Engineer: A methionine sits on a loop just past a helix in excisionase, our target from Enterobacteriaceae, and an 89-residue minibinder is modelled against that patch.

The target is: MQEVIQLAPNEWVCESVLITVTGLKPGTILRARKECWMVGREYIHVSPDGNPKPSSECMYNRKAVDAWVASLRNKQPG

The starting binder is: SMSRRERRRLERRIRRAERKAERRGLAKSGGIVLSDSNGNIVDPIDFRYFKSYDSILRRLREKYEYYRERHPNIAEVVRDLIEVVEELQ

Predicted starting complex, target first:
Amino acid sequence: MQEVIQLAPNEWVCESVLITVTGLKPGTILRARKECWMVGREYIHVSPDGNPKPSSECMYNRKAVDAWVASLRNKQPG
Amino acid sequence: SMSRRERRRLERRIRRAERKAERRGLAKSGGIVLSDSNGNIVDPIDFRYFKSYDSILRRLREKYEYYRERHPNIAEVVRDLIEVVEELQ
């Protein structure tokens, strides 16, 4: 049985990995970026040249996204 | 919800705010894109996503509080955007 090695805190993952580990759908991730998440906290745009654009690929902080999901339990609408 | 006339009025005011941000060097590539001079922060603001002044203002105020201590120059741009949106209510 292969033991899972836990990575360092604040691991940044691509969208496909984020979907796999959190179960969030792509539409939810898009809405969260626009409505809830802050650049530098839950996600960043990345580019090889160090000059990302709005269309650049995103990377996500797994720990921050997990915290956001946990916080939703306290903000359920009436 | 926002009528077509109200949407067009909001869009005209938003374009004015975008030009202000561009003059300050904090907006690039057209539209409102919050960024630092190093390009490490790229935060596009898409007002078309929102359907009311209240939702736009709430989001901008959240961003202002987040950026205030972390990126003061970005927070200044957000404050300017809040003022423009408040004037257009």

What holds them together?

Analyst: The binder's second helix meets that methionine, target M38, and the helix end before it. Binder loop residues reach target K34, E35, V39 and P54. All structures and binding effects here come from calculation, with no experiment behind them.

Engineer: Each step alters the parent sequence, the best binder so far. First come G39L and R59A. Binder G39 grazes target G50 and P52, while R59 hydrogen-bonds to the target backbone from R33 through W37.

Analyst: The predicted effect is strongly negative, with no reliable pose. Arginine can cap the carbonyls exposed at a helix end and alanine cannot, a likely cause, though G39L may contribute.

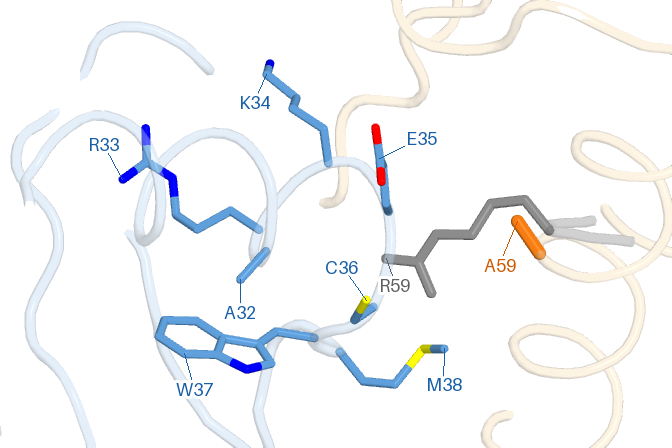
Binder R59A beside target R33 to M38, with the old side chain gray, the new one orange and target residues blue. These views use one predicted model apiece and draw its polar contacts as dashes; the text counts only contacts that most of the models share.

Engineer: What about N38D, E62N and K63A? Binder N38 has no steady contact, and the other two lie against target M38.

Analyst: The predicted effect is neutral, so the parent sequence stays. Both helix positions still touch M38, and N62 bonds to the target's C36 backbone, but R59 loses three backbone bonds. Gain and loss may cancel.

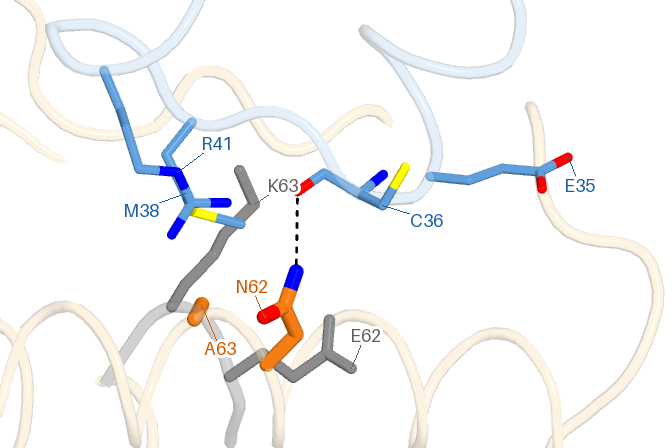
E62N and K63A near target E35, C36, M38 and R41.

Engineer: Next are V42Y and Y49E, in the binder loop. V42 touches target H45 and P52 through P54, and Y49 rests on target K34 and E35.

Analyst: Here the predicted effect is negative. Y42 gains a backbone bond to P52 but loses P54; E49 forms a salt bridge with K34 but leaves E35. The polar gains perhaps fail to repay the lost packing.

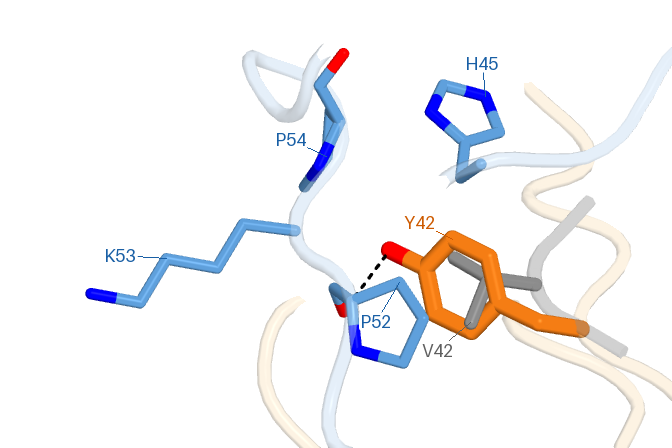
V42Y beside target H45, P52, K53 and P54.

Engineer: And I32N, D43T and Y49W? Binder I32 has no steady partner, D43 touches target V39, and Y49 again covers K34 and E35.

Analyst: The predicted effect is positive, and all three enter the parent sequence. W49 spans target L30, R31, K34 and E35 and hydrogen-bonds to E35, although R59 loses its bond there. N32 and T43 only brush P54 and V39. The broader ring is the likeliest contributor, though it is not isolated.

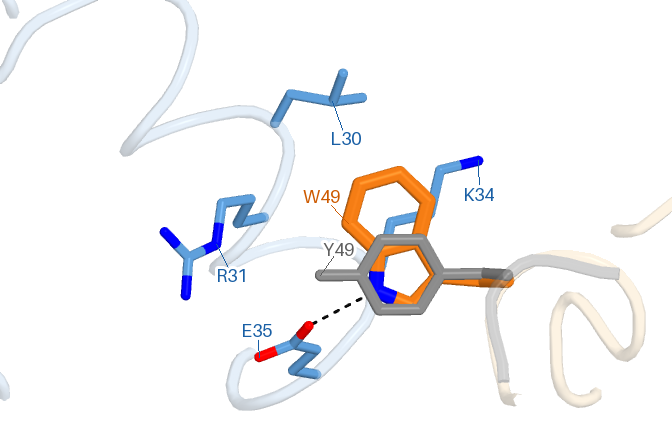
Y49W against target L30, R31, K34 and E35.

Engineer: Now V33S, G39D and R59P. Binder V33, in a strand, touches target P54, G39 has no stable contact, and R59 bonds to the R33, K34 and W37 backbone.

Analyst: They have a large negative predicted effect and yield no dependable complex. Proline cannot donate those bonds and may distort the binder's helix, while serine offers P54 less nonpolar surface.

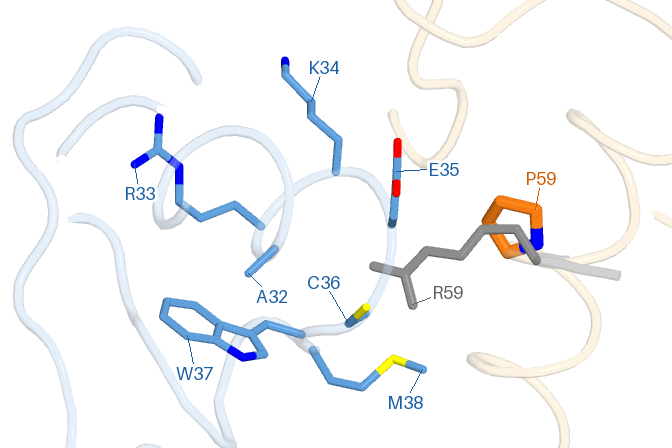
R59P, overlaid on the parent's pose, near target R33 to M38.

Engineer: How do W49T and E62L fare? W49 covers the target helix, and E62 leans on target M38.

Analyst: The predicted effect is sharply negative, and the pose becomes uncertain. Threonine is probably too small to replace the ring, but this pair alone cannot assign the loss.

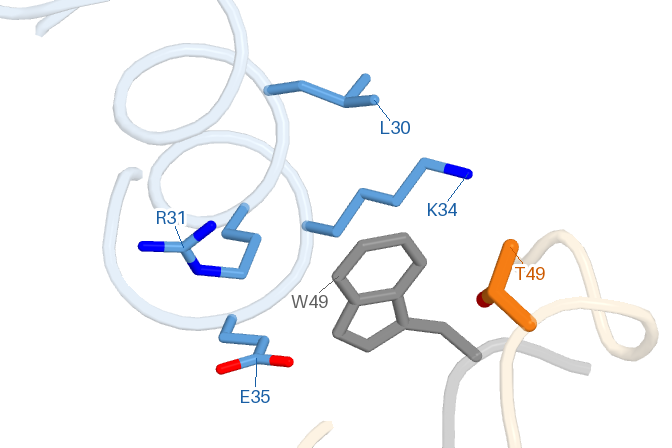
W49T beside target L30, R31, K34 and E35.

Engineer: Consider I41Q, D46R and R59L. Binder I41 touches target P52, D46 forms a salt bridge with K34, and R59 caps the helix.

Analyst: For these the predicted effect is heavily negative, without a credible placement. R46 would set a positive charge beside K34, and leucine's side chain cannot hydrogen-bond; either could matter.

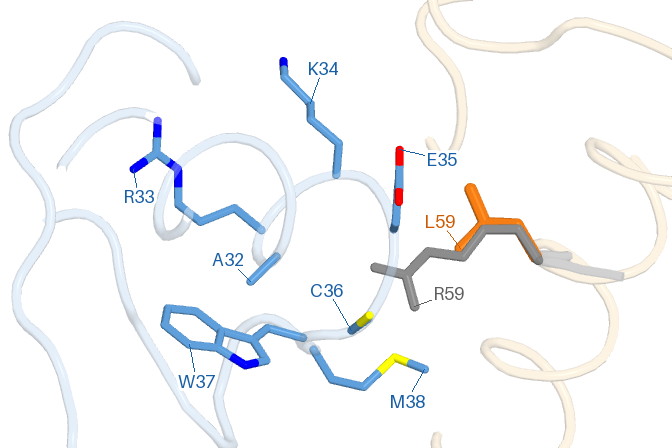
R59L, overlaid on the parent's pose, near target R33 to M38.

Engineer: Then K20R with E62L? K20, in the binder's first helix, makes no lasting contact, and E62 lies on target M38.

Analyst: This pair has a positive predicted effect and is kept. R20 stays off the interface, and L62 only skims target E35 and M38, so contacts explain little. Removing a negative charge near E35 might help. The earlier loss with E62L now points toward W49T.

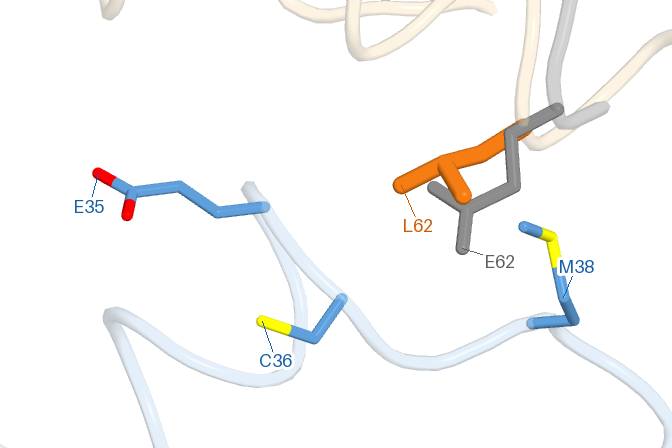
E62L near target E35, C36 and M38.

Engineer: Take F50L and R59Q. Binder F50 rests against target E35, which R59 also touches while bonding to the backbone.

Analyst: The predicted effect is negative by a wide margin, with no trustworthy pose. Glutamine donates hydrogen bonds but lacks arginine's reach and charge, which may be needed. Losing the F50 ring could also count.

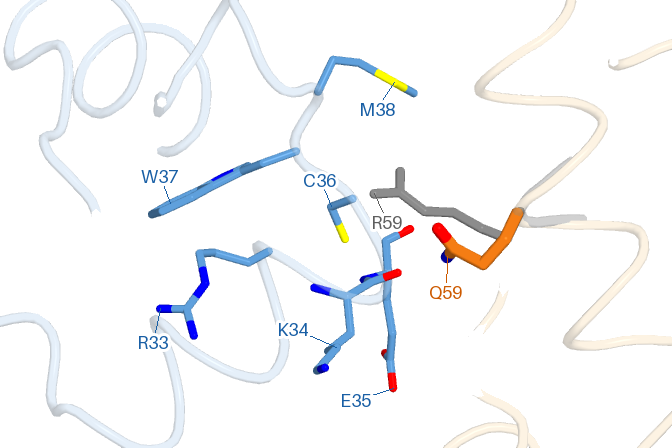
R59Q, overlaid on the parent's pose, near target R33 to M38.

Engineer: What of T43L and Y66F? Binder T43 touches target V39, and Y66, on the second helix, lies against M38 and R41.

Analyst: The predicted effect is strongly negative, and no pose is convincing. Both substitutions remove a hydroxyl, but neither residue hydrogen-bonds to the target in this parent, so the contacts leave the loss unexplained.

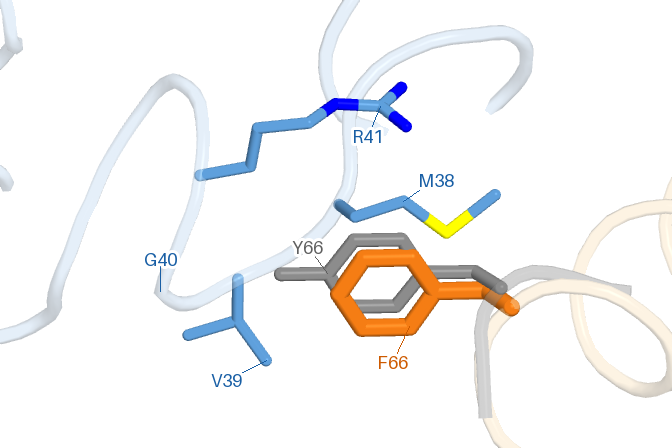
Y66F, overlaid on the parent's pose, beside target M38 to R41.

Engineer: Next, I41L and W49L. I41 meets target P52, and W49 spans L30, R31, K34 and E35.

Analyst: A large negative effect is predicted, with the binder's position unresolved. I41L is chemically mild, so I suspect that position 49 needs a broad ring beyond being nonpolar.

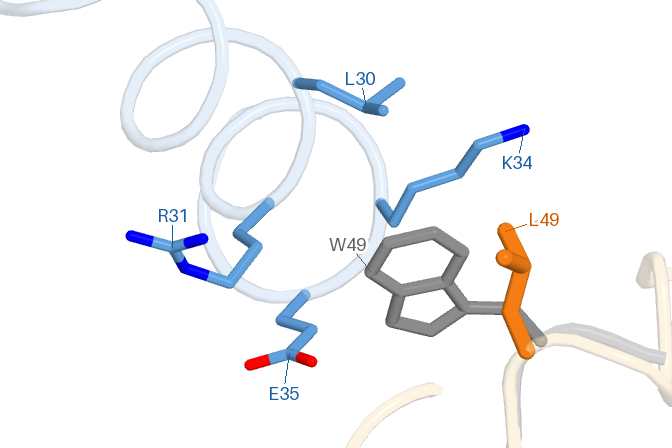
W49L, overlaid on the parent's pose, beside target L30, R31, K34 and E35.

Engineer: How about F50I and R59H, replacing the ring on target E35 and the helix cap?

Analyst: Their predicted effect is severely negative, leaving no reliable complex. Histidine is shorter than arginine and mostly uncharged, so probably caps poorly, though F50I clouds the attribution.

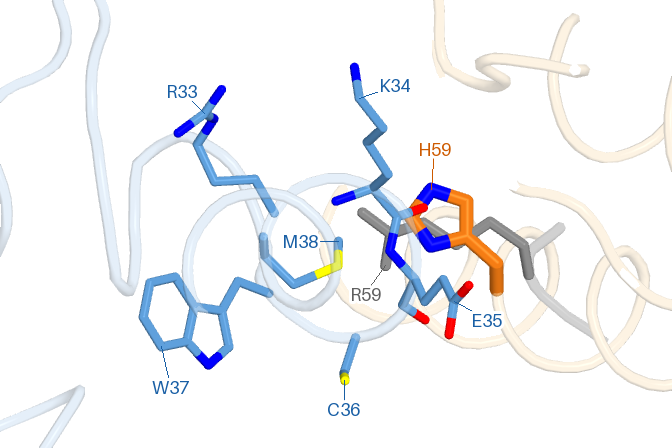
R59H near target R33 to M38.

Engineer: And V33I with W49D? Binder V33 sits on target P54, and W49 on the helix.

Analyst: The predicted effect is again strongly negative, and the docking is uncertain. Isoleucine adds just one carbon, whereas aspartate removes the ring and brings a like charge toward E35, making it the likelier cause.

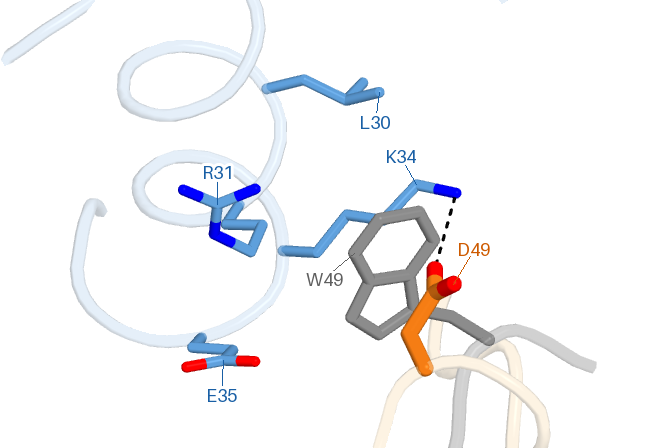
W49D beside target L30, R31, K34 and E35.

Engineer: Now R59W and Y67T. R59 bonds to the target backbone, while binder Y67 has no steady contact.

Analyst: Together they give a large negative predicted effect and no settled pose. Tryptophan has bulk but only one side-chain donor, probably too few for this helix end. Y67T could also disturb the binder's own fold.

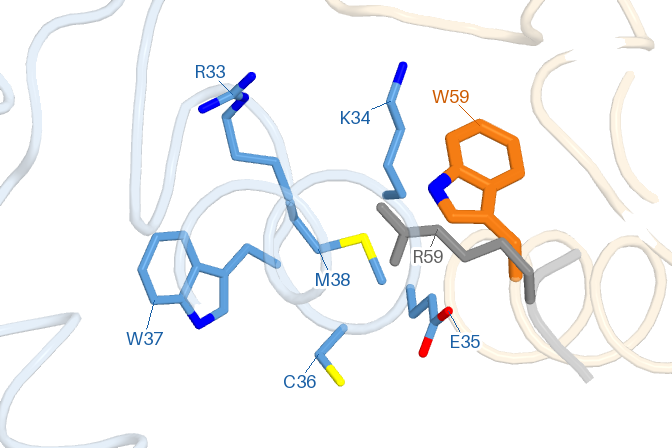
R59W, overlaid on the parent's pose, near target R33 to M38.

Engineer: What happens with L62I and Y66E? L62 lightly touches target E35 and M38, and Y66 contacts M38 and R41.

Analyst: The predicted effect is steeply negative, with no believable placement. Glutamate could pair with R41 but would likely leave M38 uncovered, and isoleucine suits a helix less well than leucine.

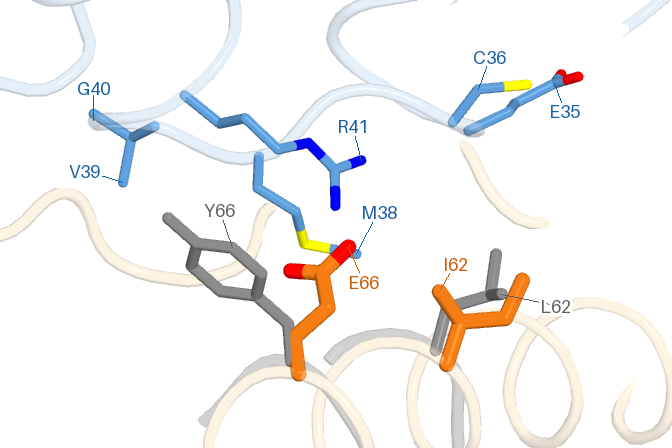
Y66E and L62I, overlaid on the parent's pose, near target E35, C36 and M38 to R41.

Engineer: Then I41T and K63M? Binder I41 touches target P52, and K63 lies along M38.

Analyst: The predicted effect is positive, and both join the parent sequence. M63 keeps the M38 contact, while T41 now brushes target V39. Binder T43 gains packing on M38 and a bond to the V39 backbone. A nonpolar neighbour may suit M38, or the loop may sit better; the substitutions are not separated.

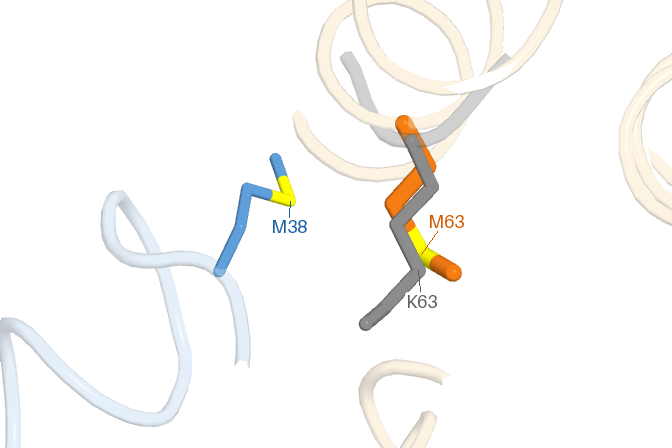
K63M against target M38.

Engineer: Consider A21Y, T43Q and W49D. Binder A21 has no steady contact, T43 holds target M38 and V39, and W49 covers the helix.

Analyst: The predicted effect is strongly negative. Y21 and Q43 make no steady contact. D49 touches only K34, forming a salt bridge as binder D46 loses its own, and R59 picks up M38. Apparently a swapped bridge cannot replace the lost packing and hydrogen bonds.

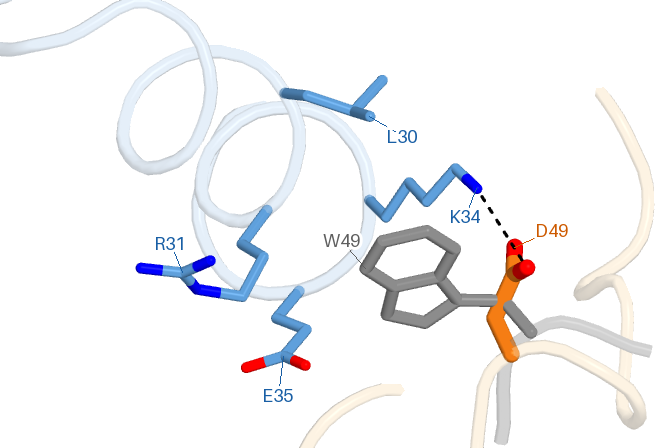
W49D near target L30, R31, K34 and E35.

Engineer: Which design is best overall?

Analyst: The one carrying K20R, I32N, I41T, D43T, Y49W, E62L and K63M. Its predicted binding is far better than the start's, with a confidently modelled interface.

Its sequence is: SMSRRERRRLERRIRRAERRAERRGLAKSGGNVLSDSNGNTVTPIDFRWFKSYDSILRRLRLMYEYYRERHPNIAEVVRDLIEVVEELQ

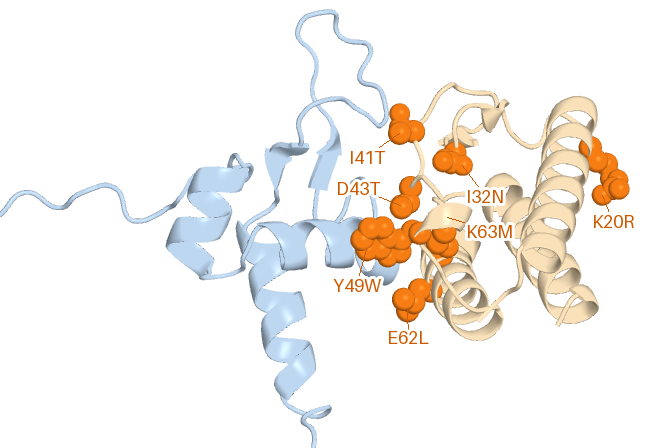
The final complex, with the target pale blue, the binder pale orange and side chains that differ from the start as orange spheres.

Engineer: So what does this target want from a binder?

Analyst: The predictions favor arginine at binder position 59 to cap the target helix, and tryptophan at 49 across its side, supported by F50 on target E35 and an acidic D46 beside K34. Around target M38 they favor methionine at 63, tyrosine at 66 and threonine at 43, which also bonds to the V39 backbone. A small nonpolar V33 covers target P54.

They disfavor replacing R59 or Y66, or putting an acidic or nonaromatic residue at 49. Every step that does so has a negative predicted effect, although each also carries other substitutions, so these individual preferences remain inferences.